What a nanobody needs to hold the YtzH-like protein from Virgibacillus

The target is the YtzH-like protein from Virgibacillus, shown here as a sequence that may be one domain of it, and the binder is a nanobody; residues are numbered sequentially along each chain.

Target sequence: MLTVNDQLTVLHDILTEQSEECCGDINEYKQIKRIIQTLMANESITDEELLSLLPEIYNYGIQGEQAQNLEEHVTTNKGNIETWTSHIIQSNLE

Starting binder sequence: EVQLVESGGGVVQPGGSLRLSCVASRIISNLIIMAWYRQTPGNQRDWLATIFDDGDTNYADSVKGRFTVSRDNAKNTVYLQMNSLRPEDTALYYCRDEIRKYWGQGTLVTVSS

Folding the sequences together gives this model.
């Protein structure tokens, strides 16, 4: 079983890779959704800003599974991805 | 205008059961992440349970095994089945749409002999 820090690291890596290299695939979006489901059950996350962003990341995963144009889905969400990955990094430093 | 309406609260004896409902307004056409919380006076709302669009669920340790969240997409409704109720479960119960950040008005559950 992965720790909370491990889950956040994997999430960060998937999001960063999608943003820098384009493009996600369906398995990555499914993995994002599963990570969010795990994190949302976990009382170990105390960063309220990160907690509030988890549903947004989940929705990004849903939309990625359904996207007809995977490059466009990533491109449209680059600002969001930067926000999410920033908060993940800040949470792990505390 | 109310986006989420909880119902089913009431007075019940310890060991009893209640089923709460949360009906979403028709303008909420797709329930993705729905959750239940409860609040006692002077305290923050405590998370209890979450249900996702695929039916996956998570529970707080304090209610695991006693409470079950479920959904009926055709009725745009989420339920909380509460069994083995204790006096400490007395609270105002809220549902929440975690994507849209909507709260319901709450339904009161009182567990007392």
């Amino acid at each position: 079983m992965l720790t909370v820090n491990d889950q956040l690291t994997v999430l960060h890596d998937i999001l960063t890779e999608q943003s820098e290299e384009c493009c996600g695939d369906i398995n990555e979006y499914k993995q994002i959704k599963r990570i969010i489901q795990t994190l949302m059950a976990n009382e170990s996350i105390t960063d309220e800003e990160l907690l509030s962003l988890l549903p947004e990341i989940y929705n990004y995963g849903i939309q990625g599974e359904q996207a007809q144009n995977l490059e466009e889905h990533v491109t449209t969400n680059k600002g969001n991805i930067e926000t999410w990955t920033s908060h993940i990094i800040q949470s792990n430093l505390e | 205008e109310v986006q989420l309406v909880e119902s089913g609260g009431g007075v019940v004896q310890p060991g009893g059961s209640l089923r709460l409902s949360c009906v979403a307004s028709r303008i909420i056409s797709n329930l993705i992440i729905m959750a239940w919380y409860r609040q006692t006076p002077g305290n923050q709302r405590d998370w209890l349970a979450t249900i996702f669009d695929d039916g996956d669920t998570n529970y707080a340790d304090s209610v695991k095994g006693r409470f079950t969240v479920s959904r009926d997409n055709a009725k745009n409704t989420v339920y909380l089945q509460m069994n083995s109720l204790r006096p400490e479960d007395t609270a105002l119960y809220y549902c929440r749409d975690e994507i849209r950040k909507y709260w319901g008005q709450g339904t009161l559950v009182t567990v007392s002999s």

Every structure here is a computer model, and every change in binding is judged by a structure prediction model's confidence in the interface, not by a laboratory measurement.

Design 1. The swap is E98W, in CDR3 of the binder. In the starting design, which is the first current lead, Glu98 rests against the target's Pro55. Trp replaces a charged side chain with a large aromatic one. True or false: E98W makes the nanobody a weaker predicted binder of the target? Result: False; its predicted binding barely shifts, and the starting design stays the current lead. Trp98 keeps Pro55 and adds the target's Met40, while binder Asp53 now reaches Ile62. Against that, binder Lys101 loses its hydrogen bond to the backbone of the target's Ser52. The added greasy contact and the lost polar one may roughly cancel.

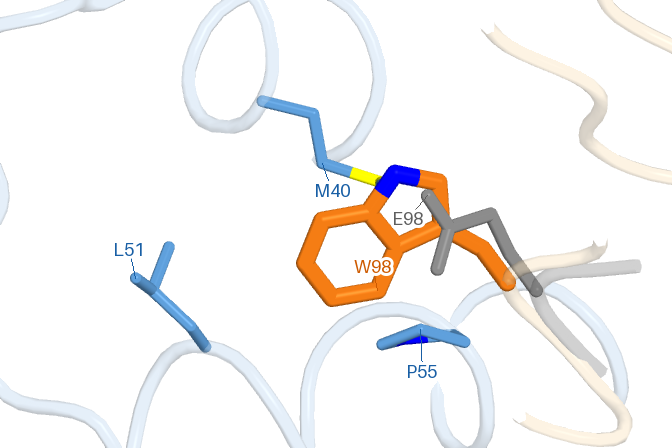
Close-up of E98W with target residues Met40, Leu51 and Pro55; the old side chain is gray, the new one orange and the target's residues blue. Dashes in these pictures mark polar contacts in a single prediction; only those that persist from model to model count as bonds in the text.

Design 2. The swap is F52W, in CDR2. Phe52 of the current lead sits against three target residues: Gln37, Met40 and Tyr58. Trp is also aromatic, but bulkier. What does F52W do to the binder's predicted affinity for the target? Result: It lowers the predicted affinity, and the swap is not kept. The model does not settle on a trustworthy placement for the new complex, so no contacts can be read for Trp52. A likely reason is size: the space that takes Phe may not take the larger ring system.

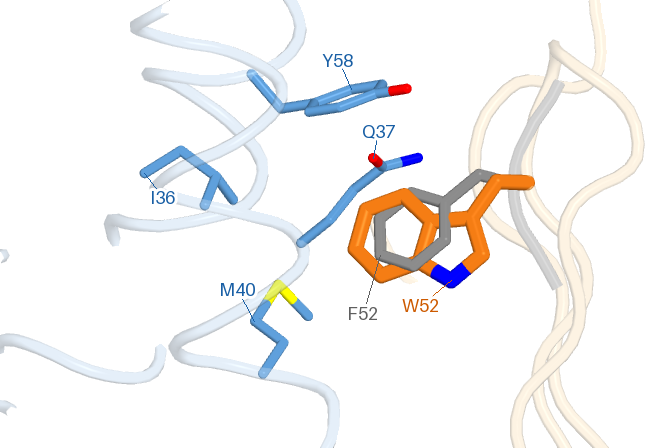
Close-up of F52W with target residues Ile36, Gln37, Met40 and Tyr58.

Design 3. The swap is F52R, at the same CDR2 position. The residue replaced is again the Phe that lies on the target's Gln37, Met40 and Tyr58. Arg is long, flexible and positively charged. Explain how F52R changes predicted binding to the target. Result: It erodes predicted binding badly, and Phe52 stays. Again the modelled pose is too uncertain to show what the new side chain touches. Charge offers a plausible reason: Arg gives up the aromatic, greasy surface that suits Met40 and Tyr58, and the target's Lys33, also positive, is in the neighborhood.

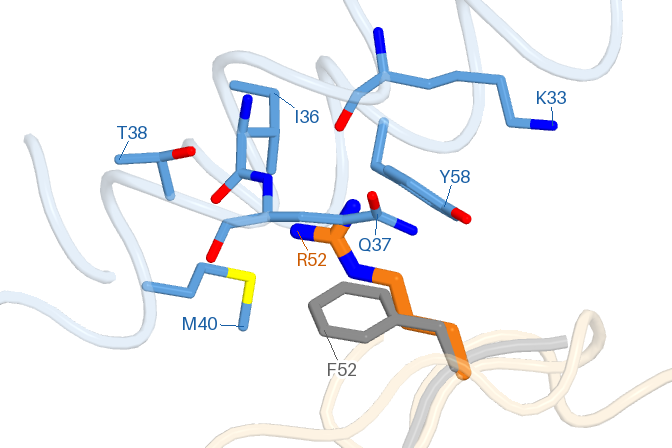
Close-up of F52R, laid onto the earlier design's pose, with target residues Lys33, Ile36, Gln37, Thr38, Met40 and Tyr58.

Design 4. Two swaps arrive together in CDR2, F52L and D54L. Phe52 covers the target's Gln37, Met40 and Tyr58, while Asp54 makes a hydrogen bond to Gln37. Both positions become Leu, which is greasy but neither aromatic nor polar. Is the F52L, D54L variant predicted to bind the target less well than the current lead? Result: Yes, the predicted binding is much weaker, and neither swap is carried forward. No dependable contacts emerge for either Leu. Leu54 cannot form the side-chain hydrogen bond that Asp54 makes, which may contribute, but the pair cannot be split into separate shares of the loss.

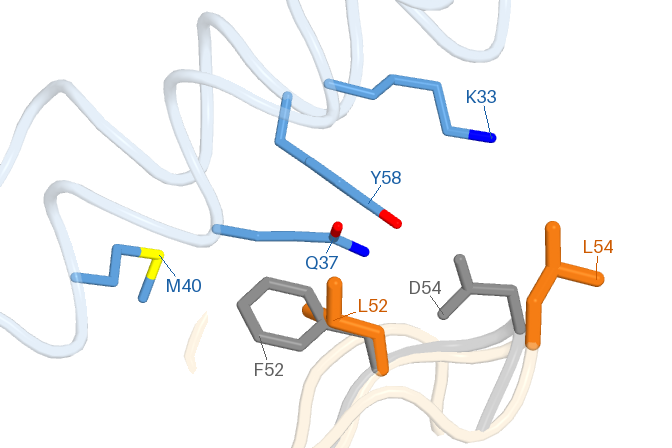
Close-up of F52L and D54L, laid onto the earlier design's pose, with target residues Lys33, Gln37, Met40 and Tyr58.

Design 5. The swap is I33L, in CDR1. Ile33 nestles among the target's Met40, Pro55 and Tyr58. Leu has the same number of atoms and is just as greasy; only the branching of the side chain differs. Could you be kind and say whether, after I33L, the binder is predicted to attach to the target better than before? Result: No, it is predicted to attach far less well, and Ile33 remains. The model gives no reliable position for Leu33. Since size and greasiness hardly change, the shape of the side chain is the likeliest culprit, though without a firm pose this stays a guess.

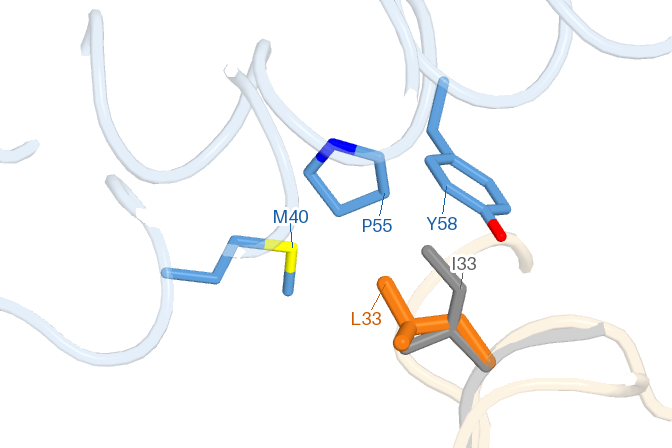
Close-up of I33L, laid onto the earlier design's pose, with target residues Met40, Pro55 and Tyr58.

Design 6. Another CDR2 pair: F52A and D54E. Phe52 still covers the target's Gln37, Met40 and Tyr58, and Asp54 still bonds to Gln37. Ala removes nearly all of the Phe side chain; Glu keeps the negative charge of Asp on a longer arm. What is the predicted verdict on F52A, D54E? Result: Strongly detrimental by prediction, so both swaps are dropped. The new interface is too poorly defined to list contacts. Ala is probably too small to replace the surface that Phe offers, but the part played by D54E cannot be separated out here.

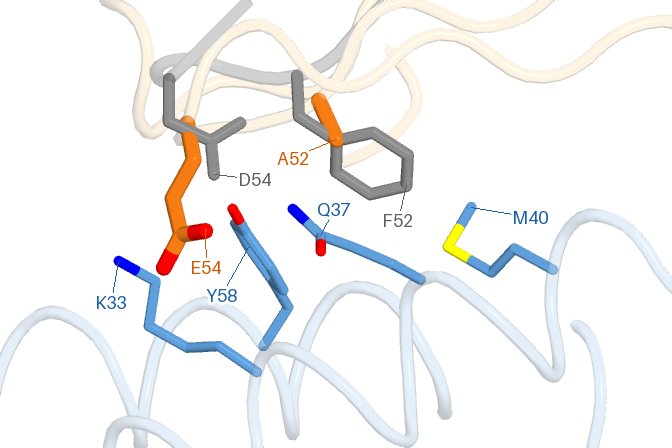
Close-up of F52A and D54E, laid onto the earlier design's pose, with target residues Lys33, Gln37, Met40 and Tyr58.

Design 7. The swaps are N58F in CDR2 and E98L in CDR3. Asn58 makes a hydrogen bond to the backbone of the target's Gln37 and lies on Ala41; Glu98 touches Pro55. Both positions turn from polar or charged to greasy. True or false: N58F with E98L makes the nanobody a weaker predicted binder of the target? Result: False, it becomes a stronger one by prediction, and both swaps enter the current lead. Phe58 now lies on Gln37 and Ala41, giving up the hydrogen bond, and Leu98 still meets Pro55. Binder Asp56 no longer rests on Gln37. Greasy side chains plausibly suit Ala41 and Pro55 better, but the two swaps were not tested apart.

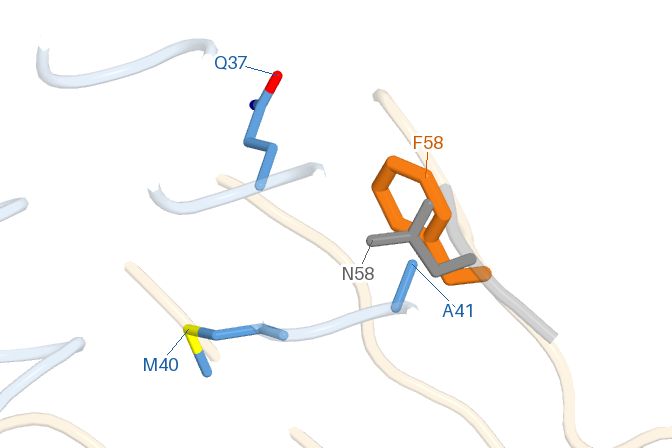
Close-up of N58F with target residues Gln37, Met40 and Ala41.

Design 8. F52W returns, now on the lead that carries Phe58 and Leu98. Phe52 has the same three target neighbors as before: Gln37, Met40 and Tyr58. What does F52W do to the binder's predicted affinity for the target in this new setting? Result: It lowers the predicted affinity greatly, and Phe52 is retained. As in the earlier background, the model cannot place the complex with confidence. The extra bulk of Trp remains the simplest explanation, and the changes at 58 and 98 do not make it tolerable.

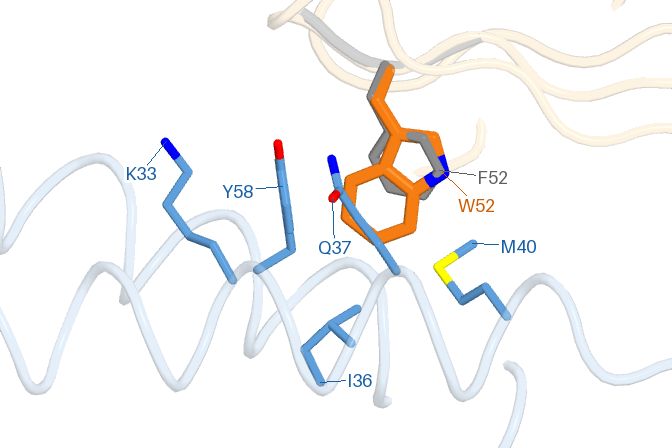
Close-up of F52W, laid onto the earlier design's pose, with target residues Lys33, Ile36, Gln37, Met40 and Tyr58.

Design 9. The swap is D56N, in CDR2. In the current lead, Asp56 forms a salt bridge with the target's Arg34. Asn is nearly the same size but carries no charge. Explain how D56N changes predicted binding to the target. Result: It boosts predicted binding, and Asn56 joins Phe58 and Leu98 in the current lead. The salt bridge to Arg34 is gone, and Asn56 instead makes a hydrogen bond to the target's Gln37. A neutral polar side chain may simply suit neutral, polar Gln37, but the contacts alone do not show why this trade should pay.

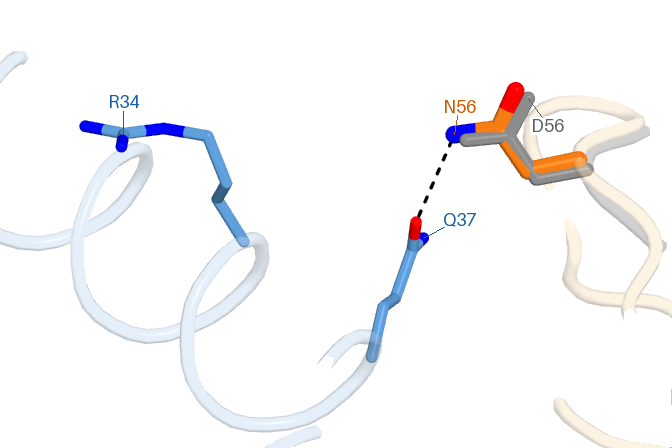
Close-up of D56N with target residues Arg34 and Gln37.

Design 10. The swap is F52I, in CDR2. Phe52 is still set against the target's Gln37, Met40 and Tyr58. Ile stays greasy but is smaller and has no ring. Is the F52I variant predicted to bind the target less well than the current lead? Result: Yes, the predicted binding is much weaker, and Phe52 stays. No pose is firm enough to show what Ile52 would touch. Greasiness alone appears not to be enough here; the missing aromatic ring is a reasonable suspect.

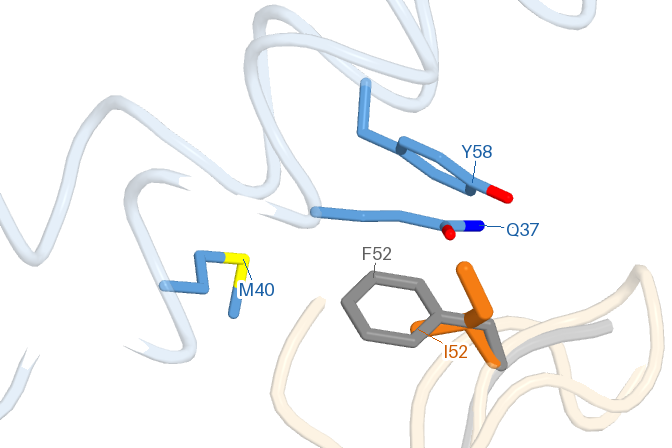
Close-up of F52I, laid onto the earlier design's pose, with target residues Gln37, Met40 and Tyr58.

Design 11. The swap is F52T, once more at the CDR2 position facing the target's Gln37, Met40 and Tyr58. Thr is small and partly polar, with a hydroxyl group. Could you be kind and say whether, after F52T, the binder is predicted to attach to the target better than before? Result: No, it is predicted to attach far less well, and the current lead is unchanged. The modelled interface is again unclear. Thr probably offers too little greasy surface to stand in for Phe beside Met40 and Tyr58.

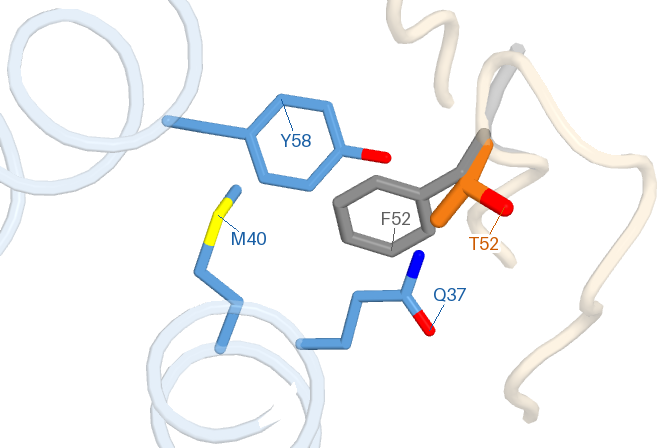
Close-up of F52T, laid onto the earlier design's pose, with target residues Gln37, Met40 and Tyr58.

Design 12. Two neighboring CDR2 swaps come together, D53S and D54K. Asp53 hydrogen-bonds to the target's Tyr58 and lies against it, while Asp54 hydrogen-bonds to Gln37. Ser is small and neutral; Lys reverses the charge. What is the predicted verdict on D53S, D54K? Result: Severely detrimental by prediction, and both Asp residues stay. Neither new side chain gets a dependable placement. Charge is a fair suspect, since the pair removes two negative charges and adds a positive one near the target's Lys33, but which swap does more harm is unknown.

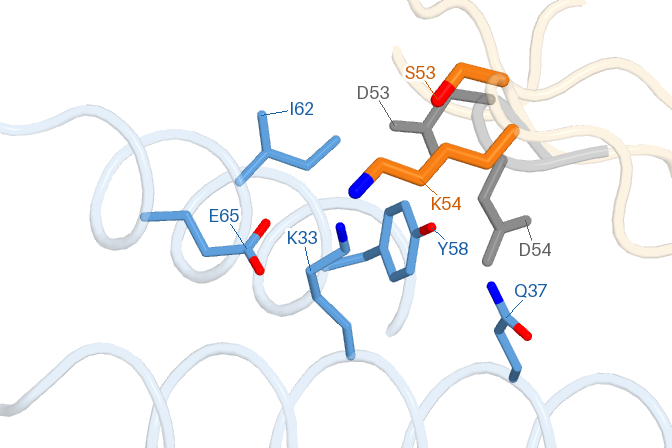
Close-up of D53S and D54K, laid onto the earlier design's pose, with target residues Lys33, Gln37, Tyr58, Ile62 and Glu65.

Design 13. The swap is I99V, in CDR3. Ile99 lies against the target's Pro55 and Asn59. Val is a slightly shorter side chain of the same greasy kind. True or false: I99V makes the nanobody a weaker predicted binder of the target? Result: False, it becomes a stronger one by prediction, and Val99 joins Phe58, Leu98 and Asn56 in the current lead. Val99 keeps both Pro55 and Asn59. Elsewhere, binder Trp47 gains the target's Asn42 and Ile33 loses Met40. Binder Asp61 gives up a backbone hydrogen bond to the target's Glu43, but also an unfavorable closeness of like charges. The smaller side chain may let the loop settle slightly differently, though the contacts do not prove it.

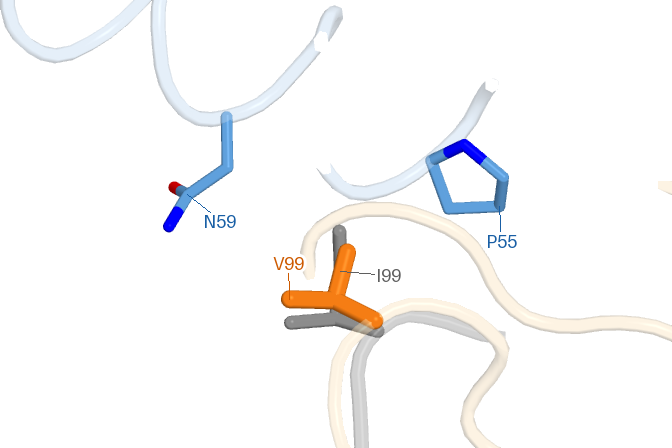
Close-up of I99V with target residues Pro55 and Asn59.

Design 14. The swaps are D54E in CDR2 and L98M in CDR3. Asp54 bonds to the target's Gln37, and Leu98 meets Pro55. Glu lengthens the acid; Met is a longer, more flexible greasy side chain. What does D54E with L98M do to the binder's predicted affinity for the target? Result: It lowers the predicted affinity, and neither swap is kept. Yet contacts are gained: Glu54 keeps Gln37 and adds a salt bridge with Lys33, and Met98 touches Met40 as well as Pro55. Binder Ile33 regains Met40, while Trp47 loses Asn42. One possible cost is that Glu54 comes close to the target's Glu65, also negative. Binder Asp61 likewise returns to Glu43, with both its backbone hydrogen bond and its like charge.

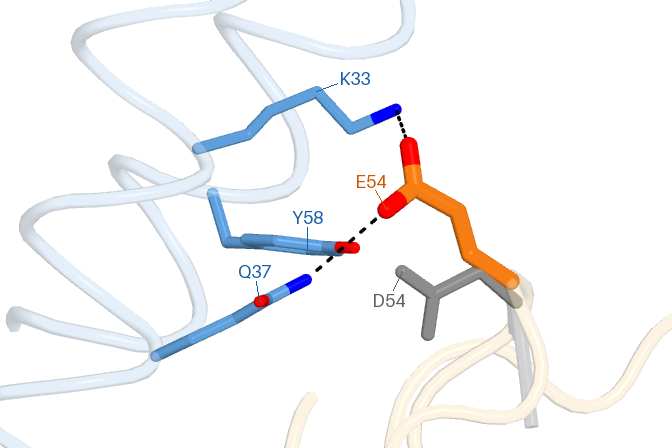
Close-up of D54E with target residues Lys33, Gln37 and Tyr58.

Design 15. The swap is V99E, in CDR3. Val99 rests on the target's Pro55 and Asn59. Glu is longer and negatively charged. Explain how V99E changes predicted binding to the target. Result: It erodes predicted binding severely, and Val99 stays. Glu99 makes a hydrogen bond to Asn59 but no longer covers Pro55. Binder Leu98 also loses Pro55, and Trp47 loses Asn42, while Lys101 now lies against Ser52. A charged side chain is probably a poor match for greasy Pro55, and one new hydrogen bond does not seem to make up for it.

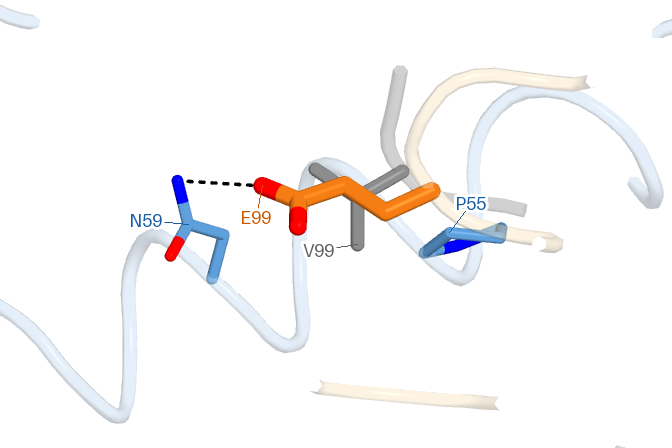
Close-up of V99E with target residues Pro55 and Asn59.

Design 16. The swap is L98I, in CDR3. Leu98 meets the target's Pro55. Ile has the same size and greasiness, with its branch nearer the backbone. Is the L98I variant predicted to bind the target less well than the current lead? Result: Yes, the predicted binding is much weaker, and Leu98 remains. Ile98 itself still touches Pro55, so the loss does not show at that contact. Around it, Val99 leaves Pro55, Trp47 leaves Asn42, and Lys101 loses its hydrogen bond to the Ser52 backbone, even as Ile33 gains Met40 and Asp53 gains a salt bridge with Lys33. The changed branching may disturb the loop.

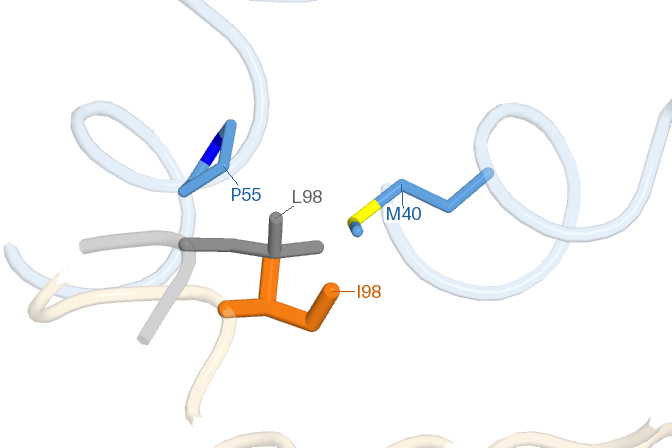
Close-up of L98I with target residues Met40 and Pro55.

Design 17. The swap is D53E, in CDR2. Asp53 hydrogen-bonds to the target's Tyr58 and lies against it. Glu has the same charge on a longer side chain. Could you be kind and say whether, after D53E, the binder is predicted to attach to the target better than before? Result: No, about as before by prediction, so Asp53 stays. Glu53 keeps both contacts with Tyr58 and adds a salt bridge with Lys33 and contact with Ile62; binder Ile33 also gains Met40. Why these additions bring no predicted gain is not clear from the contacts.

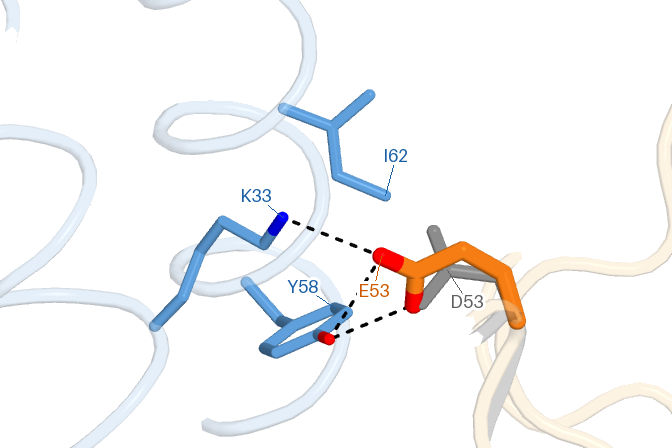
Close-up of D53E with target residues Lys33, Tyr58 and Ile62.

The overall best is therefore the lead reached with I99V. It carries N58F, E98L, D56N and I99V, and its predicted binding is far stronger than that of the starting design.

Best binder sequence: EVQLVESGGGVVQPGGSLRLSCVASRIISNLIIMAWYRQTPGNQRDWLATIFDDGNTFYADSVKGRFTVSRDNAKNTVYLQMNSLRPEDTALYYCRDLVRKYWGQGTLVTVSS

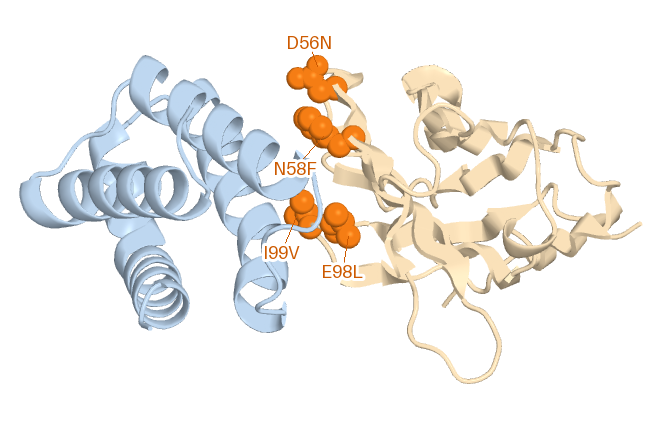
The whole final complex, with the target pale blue, the binder pale orange and the side chains that differ from the start shown as orange spheres.

What this target wants from a binder, as far as the predictions go, is a greasy core with polar contacts beside it. Position 52 carries the most consistent lesson: the predictions favor Phe against Gln37, Met40 and Tyr58, and every replacement tried there, larger, smaller, polar or charged, comes with a predicted loss of binding, though two of them arrived with a change at 54. Position 33 favors Ile over Leu. Position 58 seems to welcome an aromatic side chain over Gln37 and Ala41, with the doubt that Phe58 arrived together with Leu98.

Beside Pro55, the predictions favor Leu at 98 over Ile, and a compact greasy residue at 99, Val ahead of Ile, with a charge at 99 best avoided. At 53 an acid works, Asp and Glu alike. At 54 Asp is the safer choice, since every swap there came with a partner and lost. At 56 neutral Asn is preferred to Asp. The broader caution is that extra contacts do not guarantee a better prediction: several variants gain them and still fall behind.